The surface this binder covers is a mostly greasy patch built from helices: leucine, valine, alanine and phenylalanine side chains, with a tryptophan at one end and a few charged residues around the edge. It belongs to an ArsR family transcriptional regulator from Actinomycetota, and the sequence shown may be only one domain of it. The binder is a small helical protein of 65 residues. Every structure here is a computer model, and every effect on binding is a prediction drawn from such models, not a measurement.

Target sequence: MDEVLRAVSDPTRRAILMLVRDGEVPAGEIAAHCPGISRSAVSQHLRILVMAGLLDVRRAGNRRLYRLRTAGLVEAAAFFDTLWSGPLARLKHAAEQEDGGPS
Starting binder sequence: SNSILEMLFIFADLLKIAQDPKLSKEAKKKKAKEKADTAISKTSDPNDKKQIQKWYDQAIAAINQ

Predicted complex (target, then binder):
């Protein structure tokens, strides 16, 4: 999850995520929306987002199409909730995971 | 209502502020308040406002530890 925090802290990667929020976008179109950034730097950003589990990529012929990975966003949100739930919430979370444990 | 991305970005910013080793407690609290107030001002959905407030309260609690 530290990779997710690092991935979403970069302004360019945030712009990419916002660009693809409504559907699939070709790599070339993503690059066109990143002025002043080389094609190879955009490819690095896309790789970081895929590795963090926030984007999916598929090939359609010679094109790469990117879209939000909804499961990854849900996973990130769930993990973030555990970070700030406090000591009591952590105790509840641990108890819920134990079969036959105290309640 | 805010999208899941917008909410994720707000949460990530508050968490990074609370964890920033370069900031004093006072600077963390000031930056967290500024971030939360700005995010709430841009939010129309009352439930989203309540969620941002909750995250802000959690950030303050973490900073005070």
């Amino acid at each position: 999850m530290d990779e997710v925090l690092r991935a979403v802290s970069d302004p360019t990667r945030r712009a990419i995520l916002m660009l693809v929020r409504d559907g699939e976008v070709p790599a070339g179109e993503i690059a066109a929306h990143c002025p002043g950034i080389s094609r190879s730097a955009v490819s690095q950003h896309l790789r970081i987002l895929v590795m963090a589990g926030l984007l999916d990529v598929r090939r359609a012929g010679n094109r790469r199409l990117y879209r939000l990975r909804t499961a990854g966003l849900v996973e990130a949100a769930a993990f973030f909730d555990t970070l700030w739930s406090g000591p009591l919430a952590r105790l509840k979370h641990a108890a819920e995971q134990e079969d036959g444990g105290p309640s | 209502s805010n999208s899941i991305l917008e909410m994720l970005f707000i949460f990530a910013d508050l968490l990074k502020i609370a964890q920033d080793p370069k900031l004093s407690k006072e600077a963390k609290k000031k930056k967290a308040k500024e971030k939360a107030d700005t995010a709430i001002s841009k939010t129309s959905d009352p439930n989203d406002k309540k969620q941002i407030q909750k995250w802000y309260d959690q950030a303050i609690a973490a900073i005070n530890q």

In the starting model, the binder's first helix does most of the work. Its Leu5 and Phe9 sit against the target's Leu17 and Met18, its Leu8 and Phe11 meet the target's Phe80, and its Asp13 forms a salt bridge with the target's Arg14. The third helix adds Gln58 and Ala59, both against the target's Trp84. Each round below tries one or more mutations on the reference, which is the best design so far.

If the binder carried Q19F, would its binding to the target get stronger?
Result: Yes, it is predicted to get stronger, and Q19F joins the reference. Residue 19 lies towards the end of helix 1, where Gln19 has no lasting contact with the target. Phe19 rests against the target's Leu83 and Trp84. A likely reason is that an aromatic side chain suits this greasy neighborhood better than a polar one.

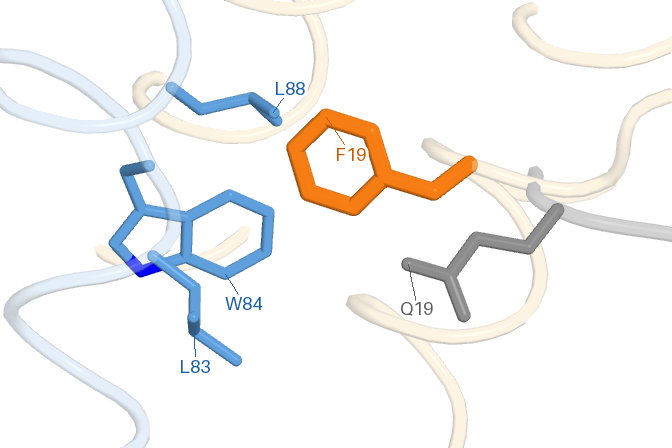
Q19F in close-up, with the old side chain in gray, the new one in orange and the target's Leu83, Trp84 and Leu88 in blue. Only one of the repeated predictions is pictured each time, with dashes for its possible hydrogen bonds; some don't hold up in repeat predictions, and the text doesn't count them.

What does the combination of I4M, K16L and Q58K do to the strength of the complex?
Result: It strengthens it, according to the models, and all three mutations are carried forward. In helix 1, Ile4 touches the target's Leu73, while Met4 also reaches Thr70 and Val74. Leu16 keeps the contacts Lys16 had, with the target's Leu5 and Ser9. In helix 3, Gln58 gives up its hydrogen bond to Trp84, and Lys58 gains a salt bridge with Asp81 while staying against Trp84. Longer reach at residue 4 may help, but the three came together and none can claim the credit.

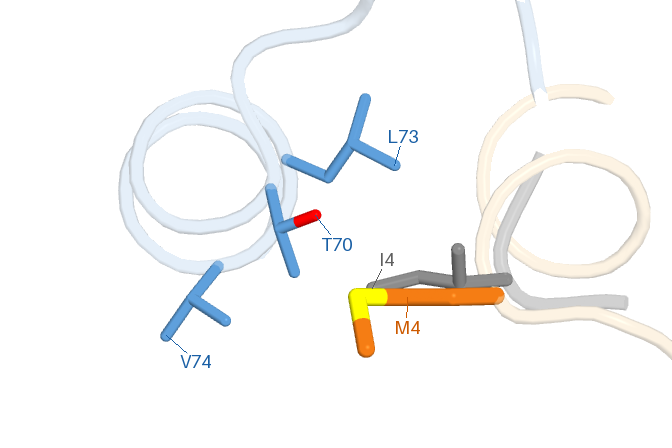
I4M in close-up, with the target's Thr70, Leu73 and Val74.

Does the S3R variant weaken or strengthen the association of the binder with the target?
Result: It is predicted to weaken it, so the reference stays as it was. Residue 3 is in the loop before helix 1, and neither Ser3 nor Arg3 holds a steady contact with the target. Nearby, the binder's Asn2 picks up the target's Arg21, while Met4 loses Val74. These small shifts don't really explain the drop; a new positive charge in the neighborhood of Arg21 is one possible cause.

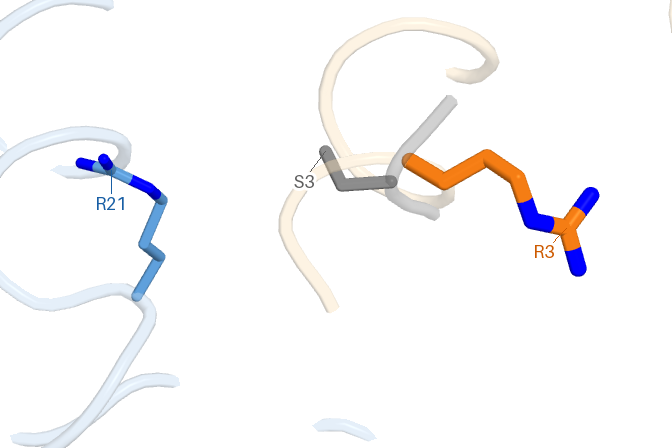
S3R in close-up, with the target's Arg21.

Would the variant with F9V, F19P and A59Y be a stronger or a weaker candidate for binding the target?
Result: Weaker, it seems, and by a large margin; the reference is kept. In the reference, Phe9 lies against the target's Arg14, Leu17 and Met18, while Phe19 and Ala59 both touch Trp84. With the three mutations, the model no longer settles on a placement that can be trusted, so there are no new contacts to read. Proline fits poorly inside a helix, which may be part of the trouble at residue 19, but the round can't separate the three changes.

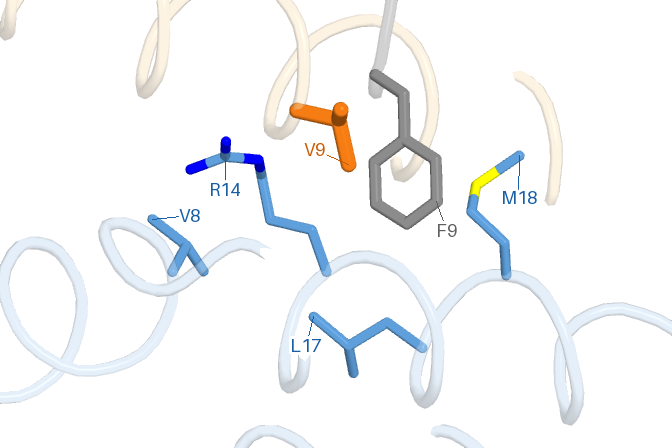
F9V in close-up, with the target's Val8, Arg14, Leu17 and Met18.

Does the combination of L5A, L8Y and F19M do anything to binding at all?
Result: Yes, it is predicted to weaken it greatly, and the reference stands. All three residues are in helix 1. Leu5 fills space by the target's Leu17, Met18 and Leu73, Leu8 sits over Ala76, Ala77 and Phe80, and Phe19 covers Trp84. The variant has no reliable modelled position on the target. One side chain shrinks and another grows, so a poorer fit is a fair guess, though which mutation matters most is unknown.

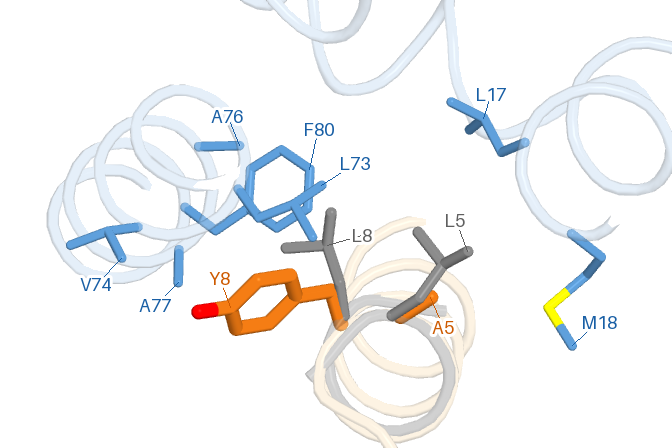
L5A and L8Y in close-up, the variant laid onto the earlier design's pose, with the target's Leu17, Met18, Leu73, Val74, Ala76, Ala77 and Phe80.

Is binding to the target worse or better with F11H?
Result: Better, by prediction, and F11H enters the reference. Residue 11 is in the middle of helix 1. Phe11 touches the target's Ala77, Phe80, Asp81 and Trp84. His11 lets go of Ala77 but keeps the other three and adds a hydrogen bond to Trp84; the binder's Leu14 also comes to rest on Trp84. The likely reason is that a polar side chain is more at home than phenylalanine beside the charged Asp81.

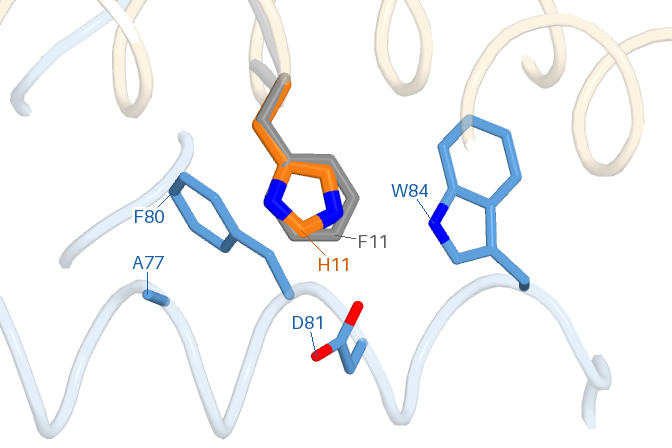
F11H in close-up, with the target's Ala77, Phe80, Asp81 and Trp84.

If the binder carried F9L, would its binding to the target get stronger?
Result: No, binding is expected to stay about the same, and the reference does not change. Phe9, in helix 1, touches the target's Val8, Arg14, Leu17 and Met18. Leu9 keeps only Val8 and Arg14. The shorter contact list would suggest a loss, yet none is predicted; perhaps leucine is still greasy and large enough for this spot.

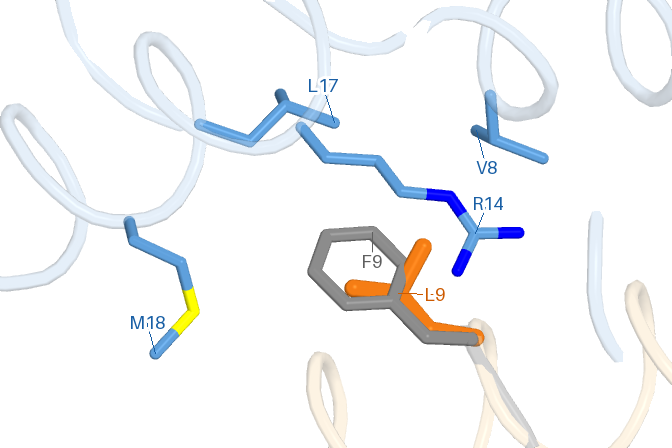
F9L in close-up, with the target's Val8, Arg14, Leu17 and Met18.

What does L5V do to the strength of the complex?
Result: Nothing notable is predicted, and the reference remains. Leu5, near the start of helix 1, lies against the target's Leu17, Met18, Leu68 and Leu73. Val5 holds all of these but Leu73. Elsewhere the contacts reshuffle: the binder's His11 trades its hydrogen bond to Trp84 for one to Asp81, and Glu6 now touches Met18. Valine is smaller but just as greasy, which may be why the change is tolerated.

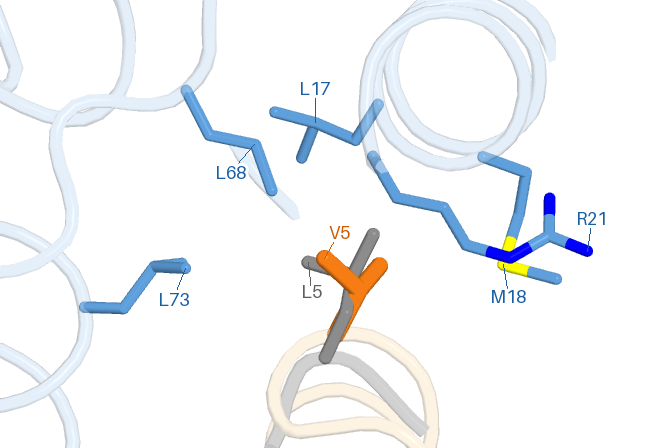
L5V in close-up, with the target's Leu17, Met18, Arg21, Leu68 and Leu73.

Does the variant with L5Y, L8I and F19M weaken or strengthen the association of the binder with the target?
Result: It is predicted to weaken it severely, so the reference is unchanged. Tyr5 keeps Met18 but loses Leu17, Leu68 and Leu73, touching Arg21 instead. Ile8 holds Ala77 and gains Leu73, but gives up Ala76 and Phe80. Met19 leaves Trp84 for the target's Leu88 and Leu91. The bulk of tyrosine may be too much for the space leucine fills at residue 5, but the blame can't be divided among the three.

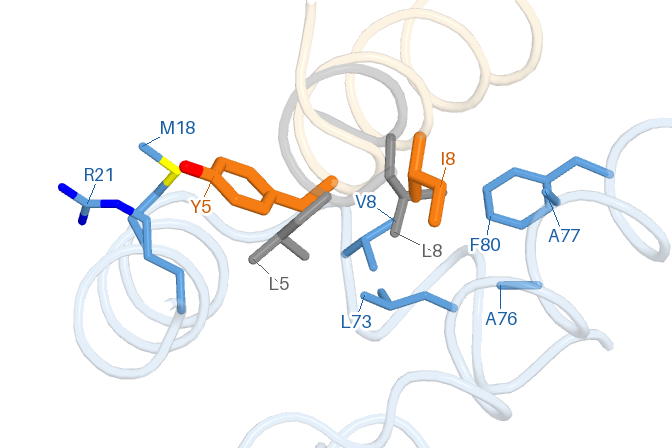
L5Y and L8I in close-up, with the target's Val8, Met18, Arg21, Leu73, Ala76, Ala77 and Phe80.

Would the H11D variant be a stronger or a weaker candidate for binding the target?
Result: Neither; the prediction makes it equivalent, and His11 stays in the reference. Asp11 keeps the contact with Phe80 and the hydrogen bond to Trp84, but its negative charge now sits close to that of the target's Asp81. The binder's Ala18 and Trp55 both move onto Trp84. Like charges should repel, so the kept hydrogen bond and these new contacts may offset that cost.

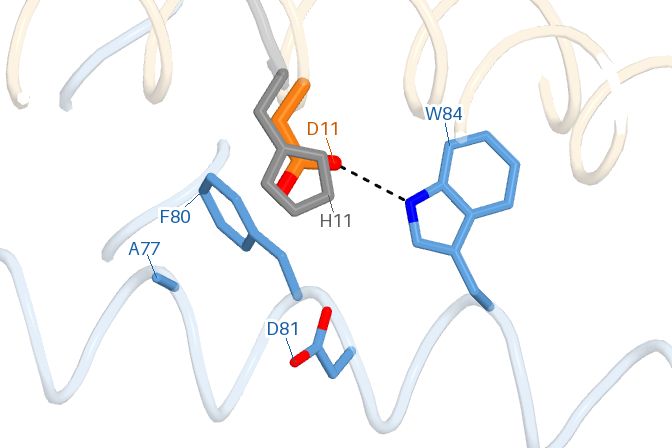
H11D in close-up, with the target's Ala77, Phe80, Asp81 and Trp84.

Does L15R do anything to binding at all?
Result: Yes, it is predicted to weaken it, and the reference holds. Leu15, in helix 1, nestles among the target's Leu5, Phe80, Leu83 and Trp84. Arg15 still touches Leu5, Leu83 and Trp84 but loses Phe80, and the binder's Leu14 also comes away from Trp84. The probable reason is that a charged side chain is a poor match for such greasy surroundings.

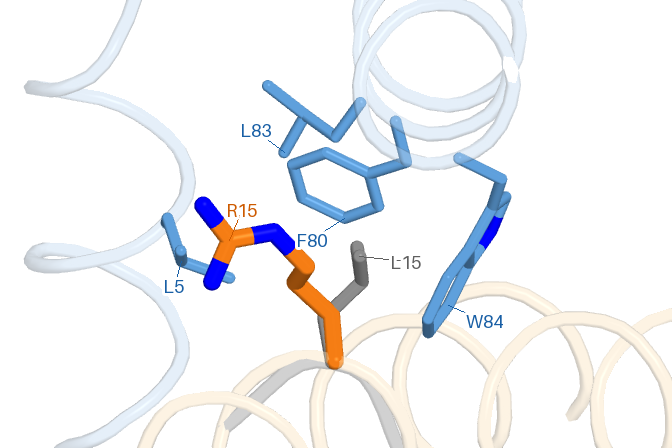
L15R in close-up, with the target's Leu5, Phe80, Leu83 and Trp84.

Is binding to the target worse or better with L8V?
Result: Neither; it is predicted to be unchanged, and the reference stays put. Leu8 covers the target's Ala76, Ala77 and Phe80 from helix 1, whereas Val8 on the binder touches only Leu73. The contacts alone would suggest a loss, so they don't explain this result. The side chain does at least remain greasy.

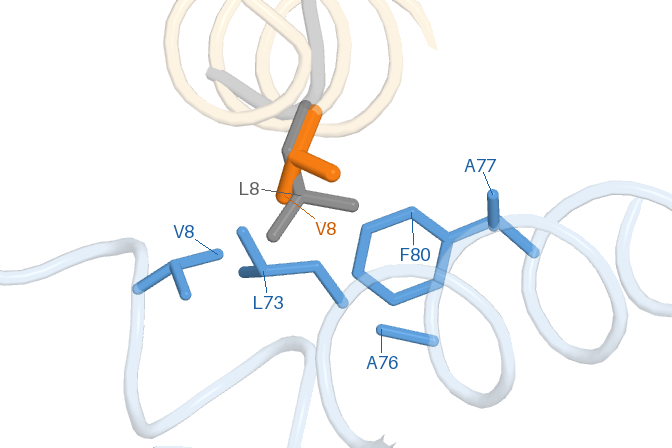
L8V in close-up, with the target's Val8, Leu73, Ala76, Ala77 and Phe80.

If the binder carried Q65K, would its binding to the target get stronger?
Result: No, it is expected to stay about the same, and the mutation is not carried forward. Residue 65 is the last in the chain, in a loose tail. Neither Gln65 nor Lys65 has a steady contact with the target, which fits the lack of any clear effect.

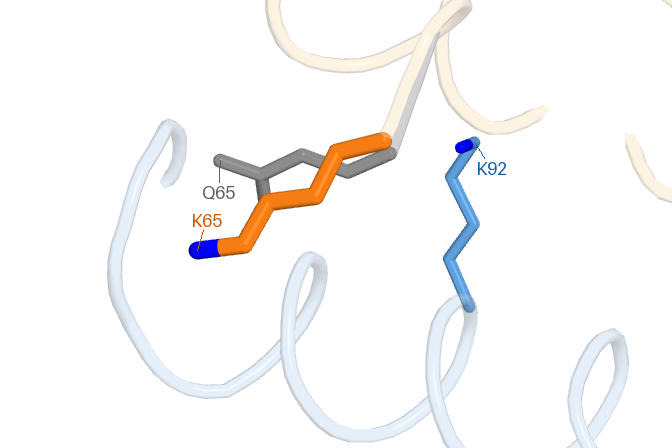
Q65K in close-up, the old binder laid onto the new pose, with the target's Lys92.

What does the combination of F9V, F19Y and A59I do to the strength of the complex?
Result: It weakens it greatly, the models predict, and the reference survives. Val9 keeps only Arg14 of Phe9's four contacts. Tyr19 leaves Trp84 for Pro87, Leu88 and Leu91, and its side chain hydrogen-bonds to the backbone of Leu83 and Leu88. Ile59, in helix 3, stays on Trp84. So new contacts, even hydrogen bonds, do not guarantee a better prediction. The smaller valine may leave residue 9's site underfilled, but the other two changes could matter as much.

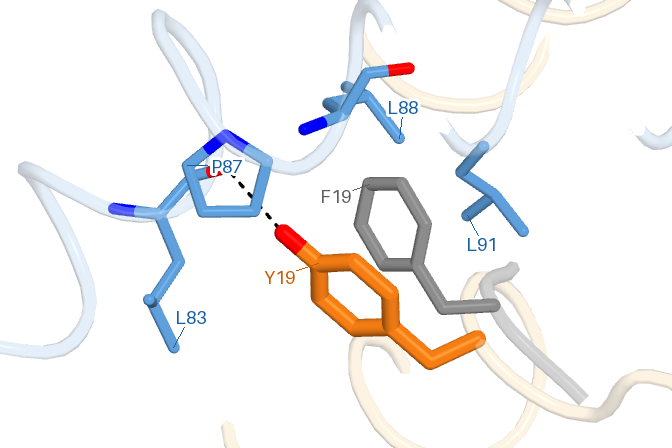
F19Y in close-up, the old binder laid onto the new pose, with the target's Leu83, Pro87, Leu88 and Leu91.

Does the L5T variant weaken or strengthen the association of the binder with the target?
Result: It is predicted to do neither, and the reference keeps Leu5. Thr5 still touches the target's Leu17 and Met18 but loses Leu68 and Leu73. The binder's Glu6 gains Met18, and His11 gains a hydrogen bond to Asp81. Threonine is close to valine in size, and these added contacts may make up for what is lost.

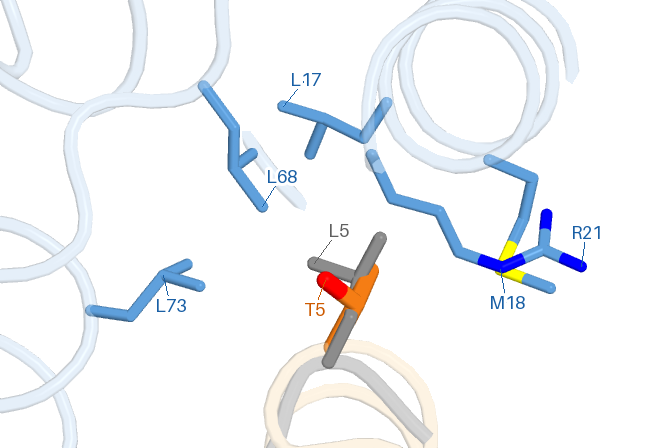
L5T in close-up, with the target's Leu17, Met18, Arg21, Leu68 and Leu73.

Would the variant with F9K, A12L and K58F be a stronger or a weaker candidate for binding the target?
Result: Weaker, it seems, and by a wide margin; the reference is retained. Phe9 has its greasy contacts with Val8, Leu17 and Met18, Ala12 sits against Phe80, and Lys58 rests on Trp84. The variant's modelled placement is too uncertain to read contacts from. Lysine puts a charge where Phe9 meets greasy residues, a plausible cause, though the bulkier Leu12 or the combination could also be responsible.

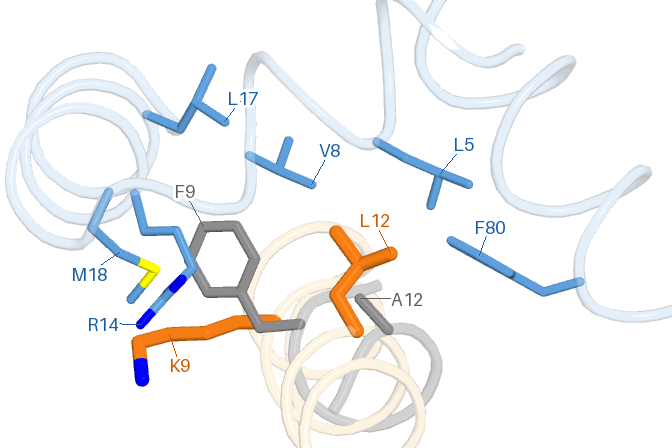
F9K and A12L in close-up, with the target's Leu5, Val8, Arg14, Leu17, Met18 and Phe80.

Does K58F, on its own, do anything to binding at all?
Result: Not really; it is predicted to be neutral, and Lys58 stays. In the reference model, Lys58 lies against Trp84 without its earlier salt bridge to Asp81, and Phe58 takes up the same contact. That shared contact probably explains the tie. It also suggests that K58F alone does not account for the large loss in the previous round.

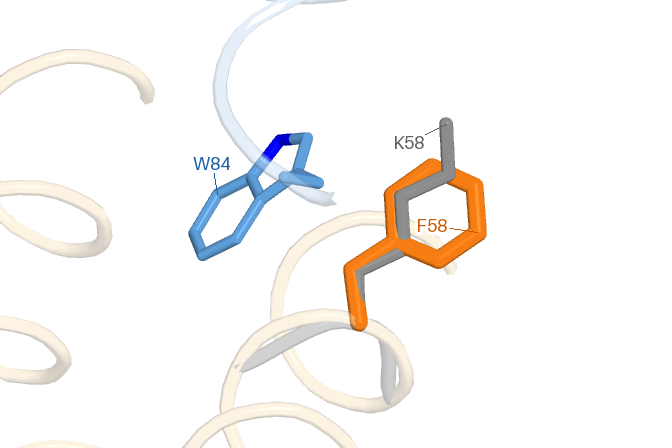
K58F in close-up, the old binder laid onto the new pose, with the target's Trp84.

The best design overall is therefore the one that took F11H on top of Q19F, I4M, K16L and Q58K. It is predicted to bind far better than the starting design.

Final binder sequence: SNSMLEMLFIHADLLLIAFDPKLSKEAKKKKAKEKADTAISKTSDPNDKKQIQKWYDKAIAAINQ

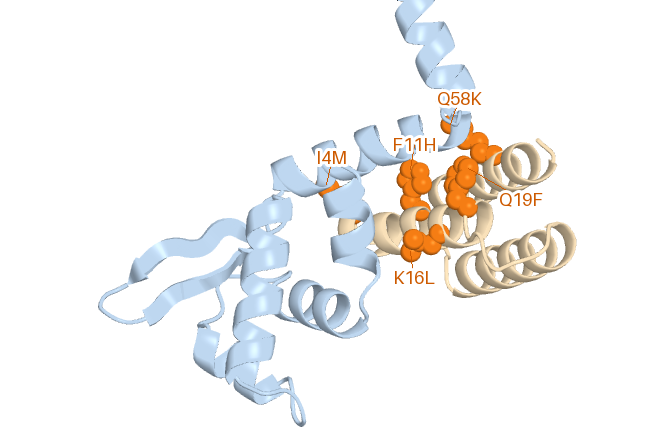
The whole final complex, with the target in pale blue, the binder in pale orange and the side chains that differ from the start as orange spheres.

What does this target want from a binder? The predictions favor a helix that lays a greasy face along the patch, with polar groups kept to its edge. Near the start of that helix, residue 4 does well as methionine, by the target's Leu73, though its benefit was never separated from that of K16L and Q58K. Residue 5 accepts leucine, valine or threonine; alanine and tyrosine appeared only in combinations that failed badly in prediction. Residue 8 can be leucine or valine, and residue 9 phenylalanine or leucine. Valine and lysine at residue 9 remain under suspicion, not convicted, since they always had company.

Further along, residue 11 favors a polar side chain: histidine is predicted to beat phenylalanine, and aspartate to match histidine. Residue 15 should stay greasy, because arginine there costs binding in the models. At residue 19, phenylalanine over Trp84 is the clear choice over glutamine, while proline, methionine and tyrosine were seen only in losing groups. Residue 58 is forgiving, with lysine and phenylalanine predicted equal. Residue 59 is best left as alanine until larger side chains are tested singly. The salt bridge from the binder's Asp13 to the target's Arg14 is worth keeping on chemical grounds, but no round tested it.

Things to avoid are a charge buried against the greasy patch, an extra positive charge at residue 3, and several changes at once to contact residues that already fit. Counting contacts is not enough either: some variants lost several and held level, while another gained hydrogen bonds and still fell far behind.